# Mutating a minibinder against a DUF7226 domain-containing protein

The target was a DUF7226 domain-containing protein from Bacteroidales.

Target sequence: MDSIQVVKEPELPFPQADSFERVINLCELLKQKGFICKDDITQNYDFDHRQTDYYSNAAKYLGLVEVVRENQQIGCILTRNGSRIFNLPIIERQLEFVKLILAHTAFQNTLKLYFDKGNVPTKGEVVEIMKSAKLYNIDSEQTYKRRASTVISWINWILELIE

Starting binder: MLTEEERKKLTEKYKKLLIQFYKSSGELSDEGLKLLKIVVDKYVMKVFEEEGYSKEDFEEFFEYLKKQ

All structures and outcomes described here were computed predictions, not laboratory measurements.

## Design 1: Y14R + S25Q + V40G

In the starting binder, V40 rested against target L95, S25 grazed target K99, and Y14 made no lasting contact. After Y14R + S25Q + V40G, the binder was predicted to hold the target far more loosely. No reliable complex emerged. Glycine probably removed hydrophobic packing and destabilized helix 2, although its effect was not isolated.

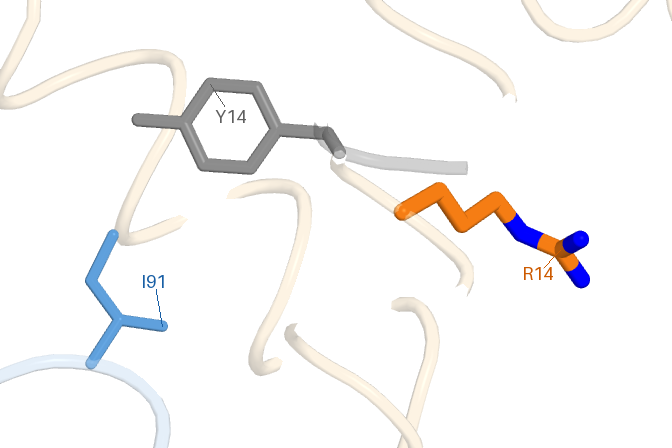
Y14R near target I91, overlaid on the earlier pose, with the old side chain gray, the new one orange and the target blue. Each close-up shows one of several predicted models, with close polar atoms joined by dashes; some don't hold up in repeat predictions, and the text doesn't count them.

## Design 2: S24A + L35K + I38L

The binder's S24 backbone hydrogen-bonded to target K99, L35 lay against target Q108, K112 and F115, and I38 also touched F115. According to the model, these mutations greatly diminished binding relative to the start. The binder's placement became uncertain, plausibly because L35K put a positive charge into a packed site beside target K112.

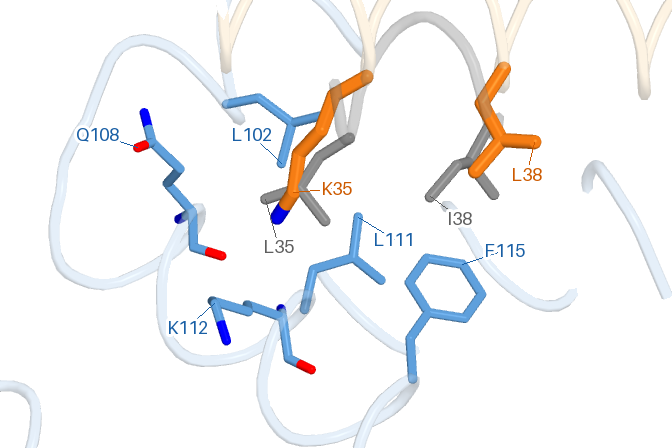
L35K + I38L, overlaid on the earlier pose, near target Q108, K112 and F115.

## Design 3: S24E + K55E

Binder S24 reached target K99 through its backbone, whereas K55, in helix 3, had no steady partner. Following S24E + K55E, the modelled complex was about equally stable, and the start remained the best design so far. Neither glutamate engaged the target, suggesting that the backbone hydrogen bond was dispensable.

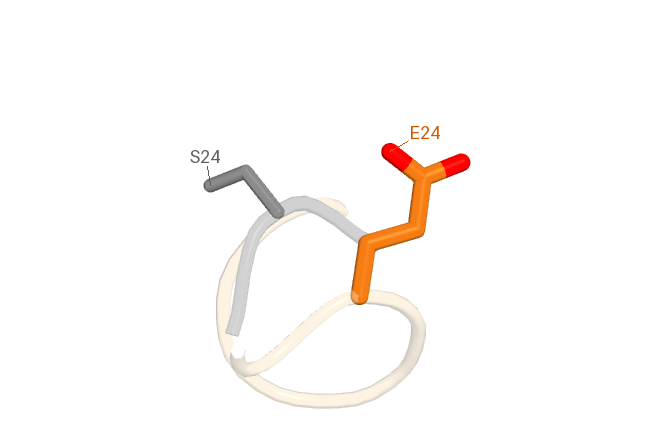
S24E, with the old binder overlaid on the new pose and no target residue close enough to draw.

## Design 4: Q20M + S24G + K42Q

Binder Q20 brushed target E92, S24 bonded to target K99, and K42 leaned on target I162. With these three mutated, affinity was expected to decrease. No dependable pose was available to explain why, but glycine may have loosened helix 1, or glutamine may have packed less well than the longer lysine.

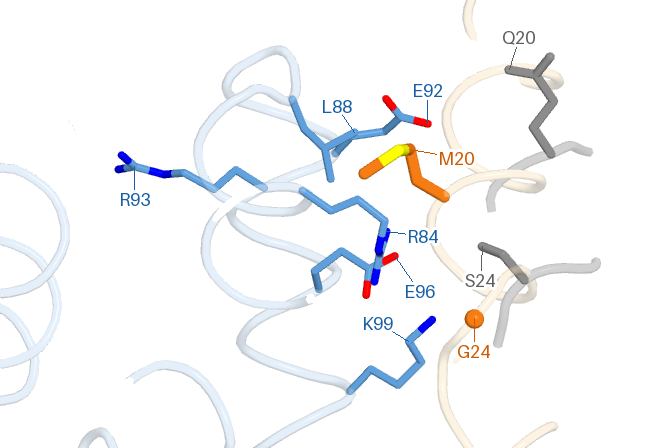
Q20M + S24G, overlaid on the earlier pose, near target E92, E96 and K99.

## Design 5: E31D + L36N + Y43L

Along the binder's second helix, E31 touched target K112, L36 met target V98 and K99, and Y43 spanned target I91, Q94, L95 and L161. All told, this variant was predicted to bind far more weakly than the start. It could not be placed with confidence. A polar asparagine and the loss of a broad aromatic ring probably suited this largely hydrophobic surface poorly.

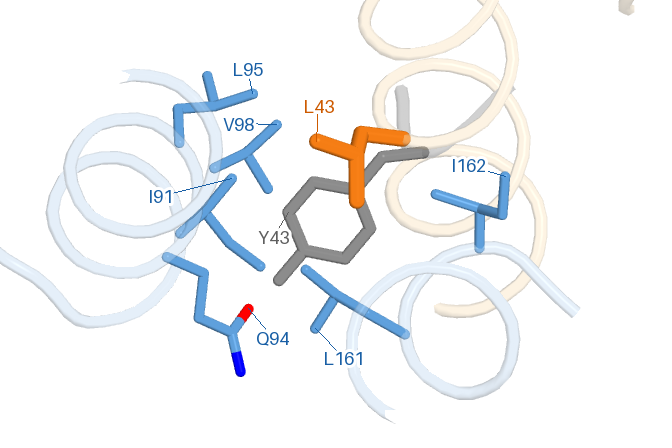
Y43L among target I91, Q94, L95 and L161.

## Design 6: L18M + L35H

Binder L18 had no steady target contact, while L35 nestled among target Q108, K112 and F115. With L18M + L35H, predicted binding moved sharply downward, leaving no trustworthy pose. Both lysine and histidine at position 35 had now accompanied large losses, suggesting a preference for an aliphatic side chain.

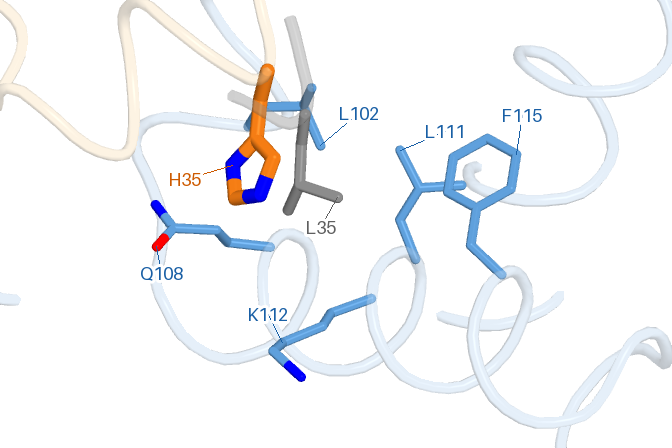
L35H, overlaid on the earlier pose, near target Q108, K112 and F115.

## Design 7: L18P + V39N

Binder V39 sat against target V98 and I158, and L18 lay outside the interface. After L18P + V39N, the modelled binder held on far more loosely than the start. Its position was unresolved. Proline could have disrupted helix 1, and asparagine could have buried an amide without hydrogen-bond partners.

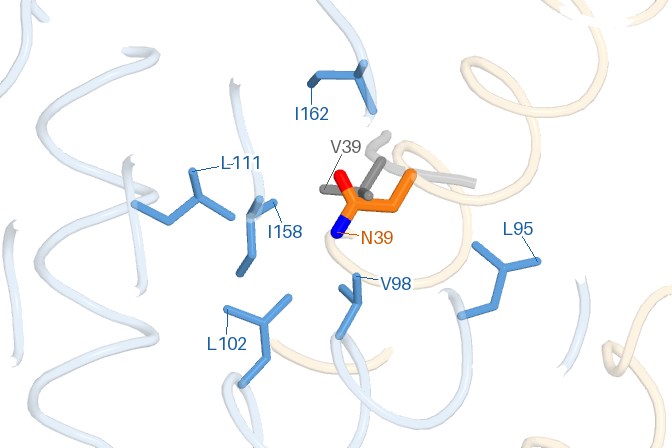
V39N, overlaid on the earlier pose, near target V98, L102 and I158.

## Design 8: S29N + I38E

In the binder's loop, S29 hydrogen-bonded to target Q108; in helix 2, I38 touched target F115. The model indicated that S29N + I38E likely enhanced binding, and this became the best design so far.

Both contacts survived. Binder N29 also made a backbone-to-backbone hydrogen bond with target Q5, and binder S25 gained a hydrogen bond to target K99. The loop may have settled more favorably, while glutamate's methylene groups could still meet the aromatic ring. Neither mutation could be credited alone.

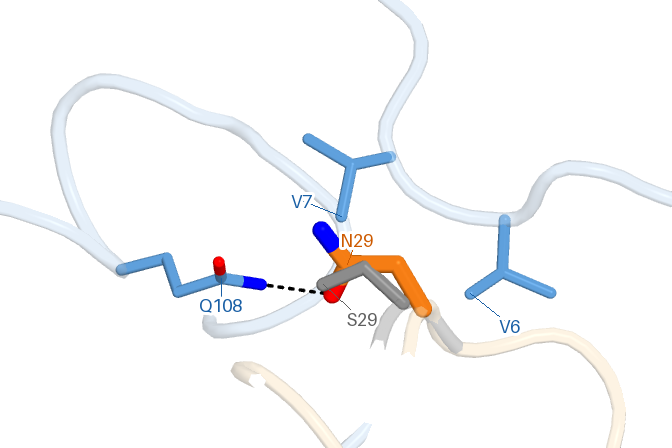
S29N near target V6, V7 and Q108.

## Design 9: L17E + L36V

In design 8, binder L17 touched target E92, and L36 fitted against target V98, K99 and L102. Following L17E + L36V, the complex was predicted to be far less stable. No convincing arrangement was found. The new glutamate may have repelled target E92, and valine, shorter and less suited to helices, may have underfilled leucine's site.

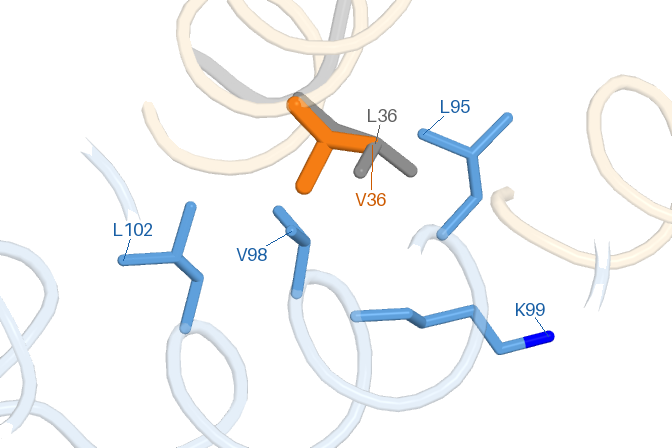
L36V near target L95, V98, K99 and L102.

## Design 10: S24W + S25Y + L28Q

Binder S24 and S25 both hydrogen-bonded to target K99, while L28 covered target A103. With S24W + S25Y + L28Q, expected affinity fell far below that of design 8. The binding geometry was uncertain. Two bulky rings might have crowded the turn out of helix 1, while glutamine might have weakened the loop's hydrophobic anchor.

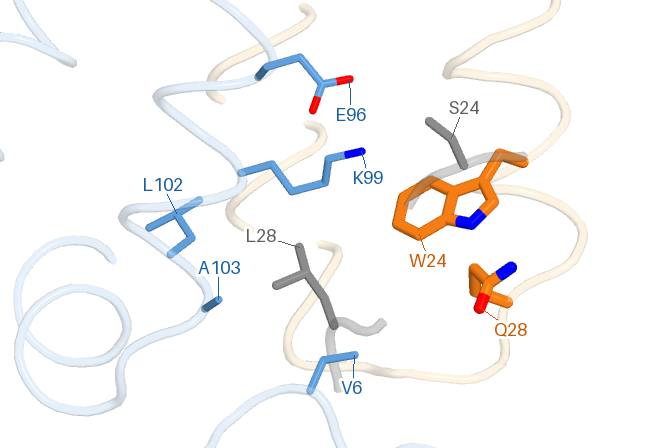
S24W + L28Q, overlaid on the earlier pose, near target K99, L102 and A103.

## Design 11: Q20K + S24E + D30E

Binder Q20 and D30 had no steady partners in design 8, whereas S24 bonded to target K99. All told, the Q20K + S24E + D30E variant was predicted to bind more strongly, and it became the best design so far.

Binder K20 formed salt bridges with target E92 and E96, despite the nearby positive charge of target R84. Binder F21 gained contact with target E92, while binder positions 21, 24 and 25 lost theirs with target K99. Because S24E had appeared in the neutral design 3 and E30 stayed clear of the target, charge pairing by K20 was the likeliest explanation, though it was not tested alone.

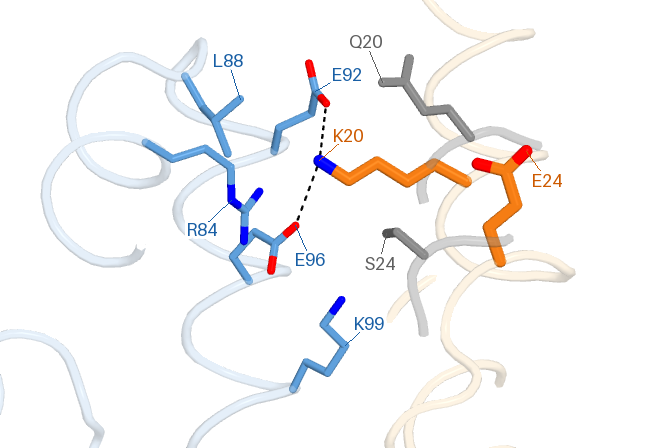
Q20K + S24E near target R84, E92, E96 and K99.

## Design 12: E6Q + Y64L

Neither binder E6, in helix 1, nor Y64, in helix 3, steadily touched the target. With E6Q + Y64L, predicted binding shifted downward from design 11.

Binder K20 lost its bridge to target E92, and L17 lost target I91, although contacts with target K99 returned and binder V39 reached target F115. Direct contacts at the mutated sites did not explain the result; altered packing within the binder was one possibility.

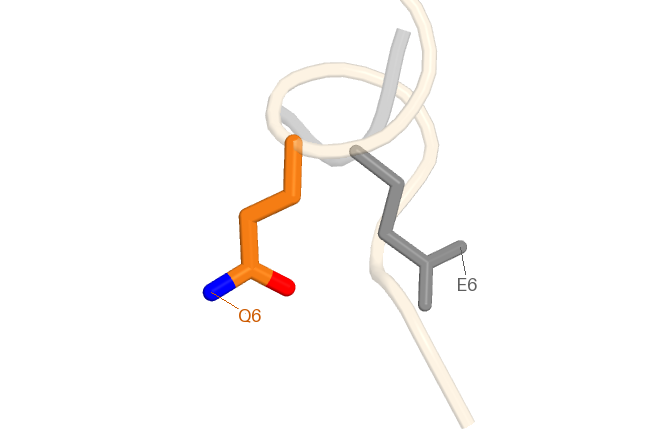
E6Q, with no target residue close enough to draw.

## Design 13: L17I + K34E + F61L

Binder L17 lay against target I91 and E92, while K34 and F61 lacked persistent contacts. After L17I + K34E + F61L, the binder was predicted to hold about as tightly as design 11, which was retained. Binder I17 kept only target I91, and binder E31 gained a salt bridge with target K112. These changes may have been minor or may have offset each other.

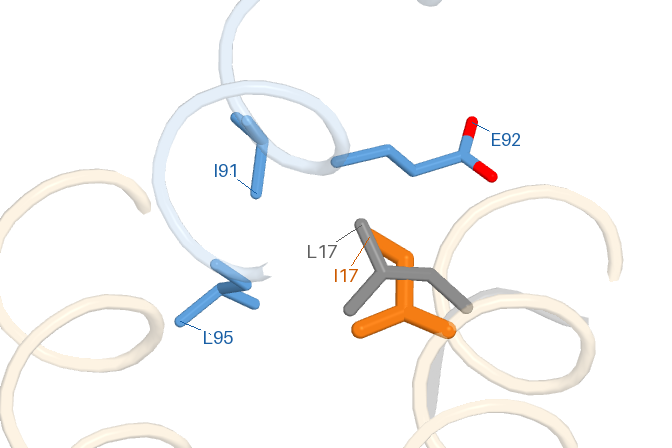
L17I near target I91, E92 and L95.

## Design 14: E38W + K42W

Binder E38 and K42 rested on target F115 and I162, respectively. By the model's account, E38W + K42W greatly diminished binding.

Both tryptophans touched target I162, and W38 also met F115. Elsewhere, however, binder K20 lost its bridge to target E96, binder E24 approached that same acidic residue, and binder K46 lost its hydrogen bond to the backbone of target E160. The large rings probably displaced the binder, gaining local packing at the expense of polar interactions.

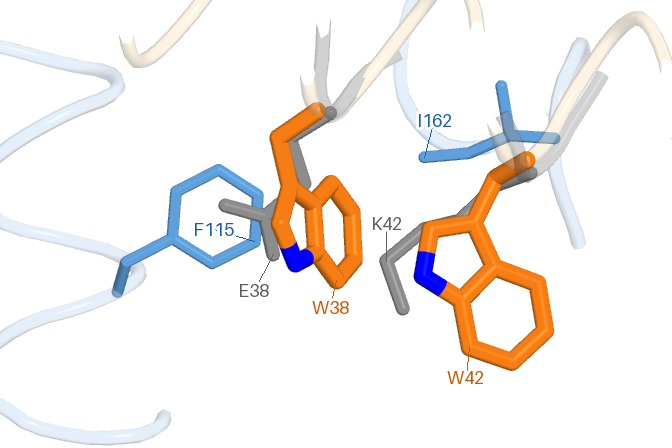
E38W + K42W near target F115 and I162.

## Design 15: K20I + Y43V

Binder K20 paired with target E92 and E96, and Y43 covered target I91, Q94, L95 and L161. Following K20I + Y43V, the computed complex was far less stable than that of design 11.

Binder I20 touched both glutamates but could not form salt bridges. V43 reached only target L95 and L161, and binder V47 lost target I91. Lost charge pairing and reduced packing probably both contributed.

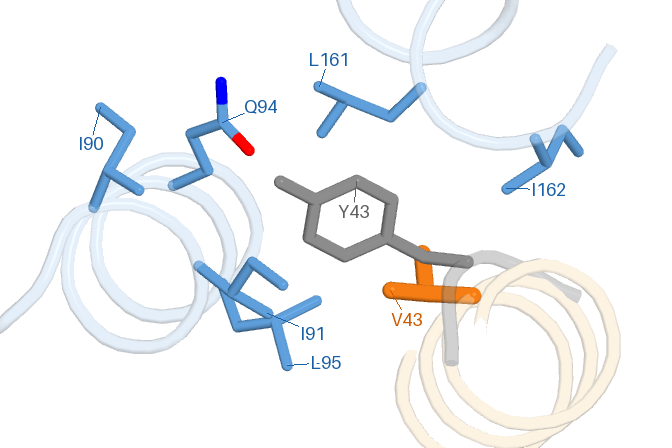
Y43V near target I91, Q94, L95 and L161.

## Design 16: K20A + E27Y + N29M

Binder K20 bridged target E92 and E96, E27 skimmed target Q5, V7 and K99, and N29 hydrogen-bonded to target Q5 and Q108. With all three mutated, affinity was expected to decrease steeply. No reliable pose remained, plausibly because alanine removed the salt bridges and methionine could not replace asparagine's polar amide.

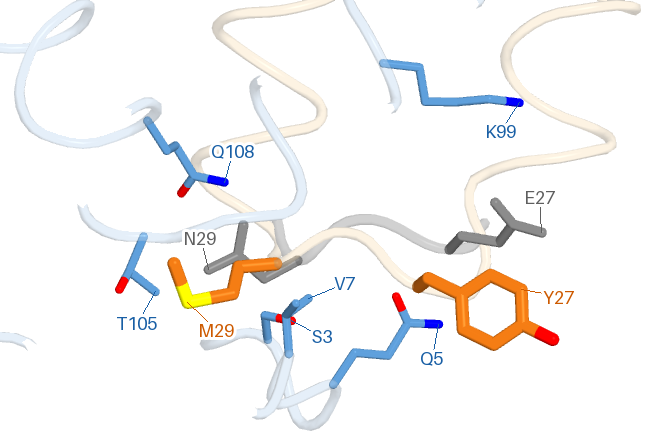
E27Y + N29M near target Q5, V7, K99 and Q108.

## The result: Q20K + S24E + S29N + D30E + I38E

Design 11, which included the mutations of design 8, was the best overall. It had a confidently modelled interface and was predicted to bind far better than the start.

Final binder: MLTEEERKKLTEKYKKLLIKFYKESGELNEEGLKLLKEVVDKYVMKVFEEEGYSKEDFEEFFEYLKKQ

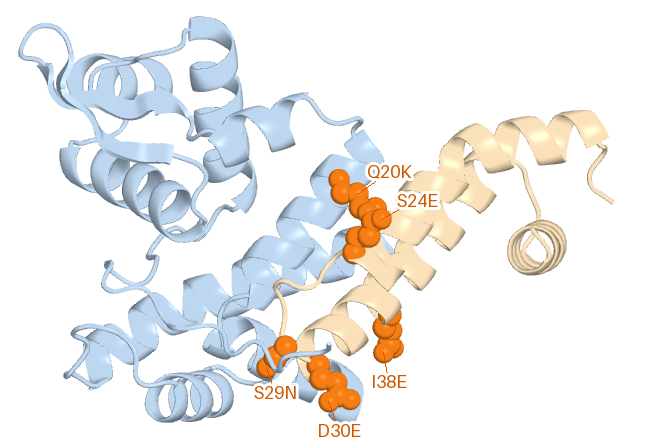
The final complex, with the target pale blue, the binder pale orange and the side chains that differ from the start as orange spheres.

## What the predictions favored

The predictions favored a hydrophobic face on binder helix 2: leucines at 35 and 36, valines at 39, 40 and 47, and a broad aromatic side chain at 43. Together these covered target I91, L95, V98, F115, I158 and L161, with binder L17, F21 and L28 extending the packing.

Around that core, they favored lysine at binder position 20, facing target E92 and E96, and a hydrogen-bonding side chain at 29, facing target Q108. Binder K46 bonded to the target backbone at E160 and L161. Flexible, charged side chains were accommodated at binder positions 38 and 42, and the hydrogen bonds from 24 and 25 appeared expendable.

Because mutations always came in groups, these preferences remained inferences. They argued against polar or smaller residues in the hydrophobic core, glycine or proline in the helices, an acidic residue at binder position 17, and paired bulky aromatics at 24 and 25 or at 38 and 42.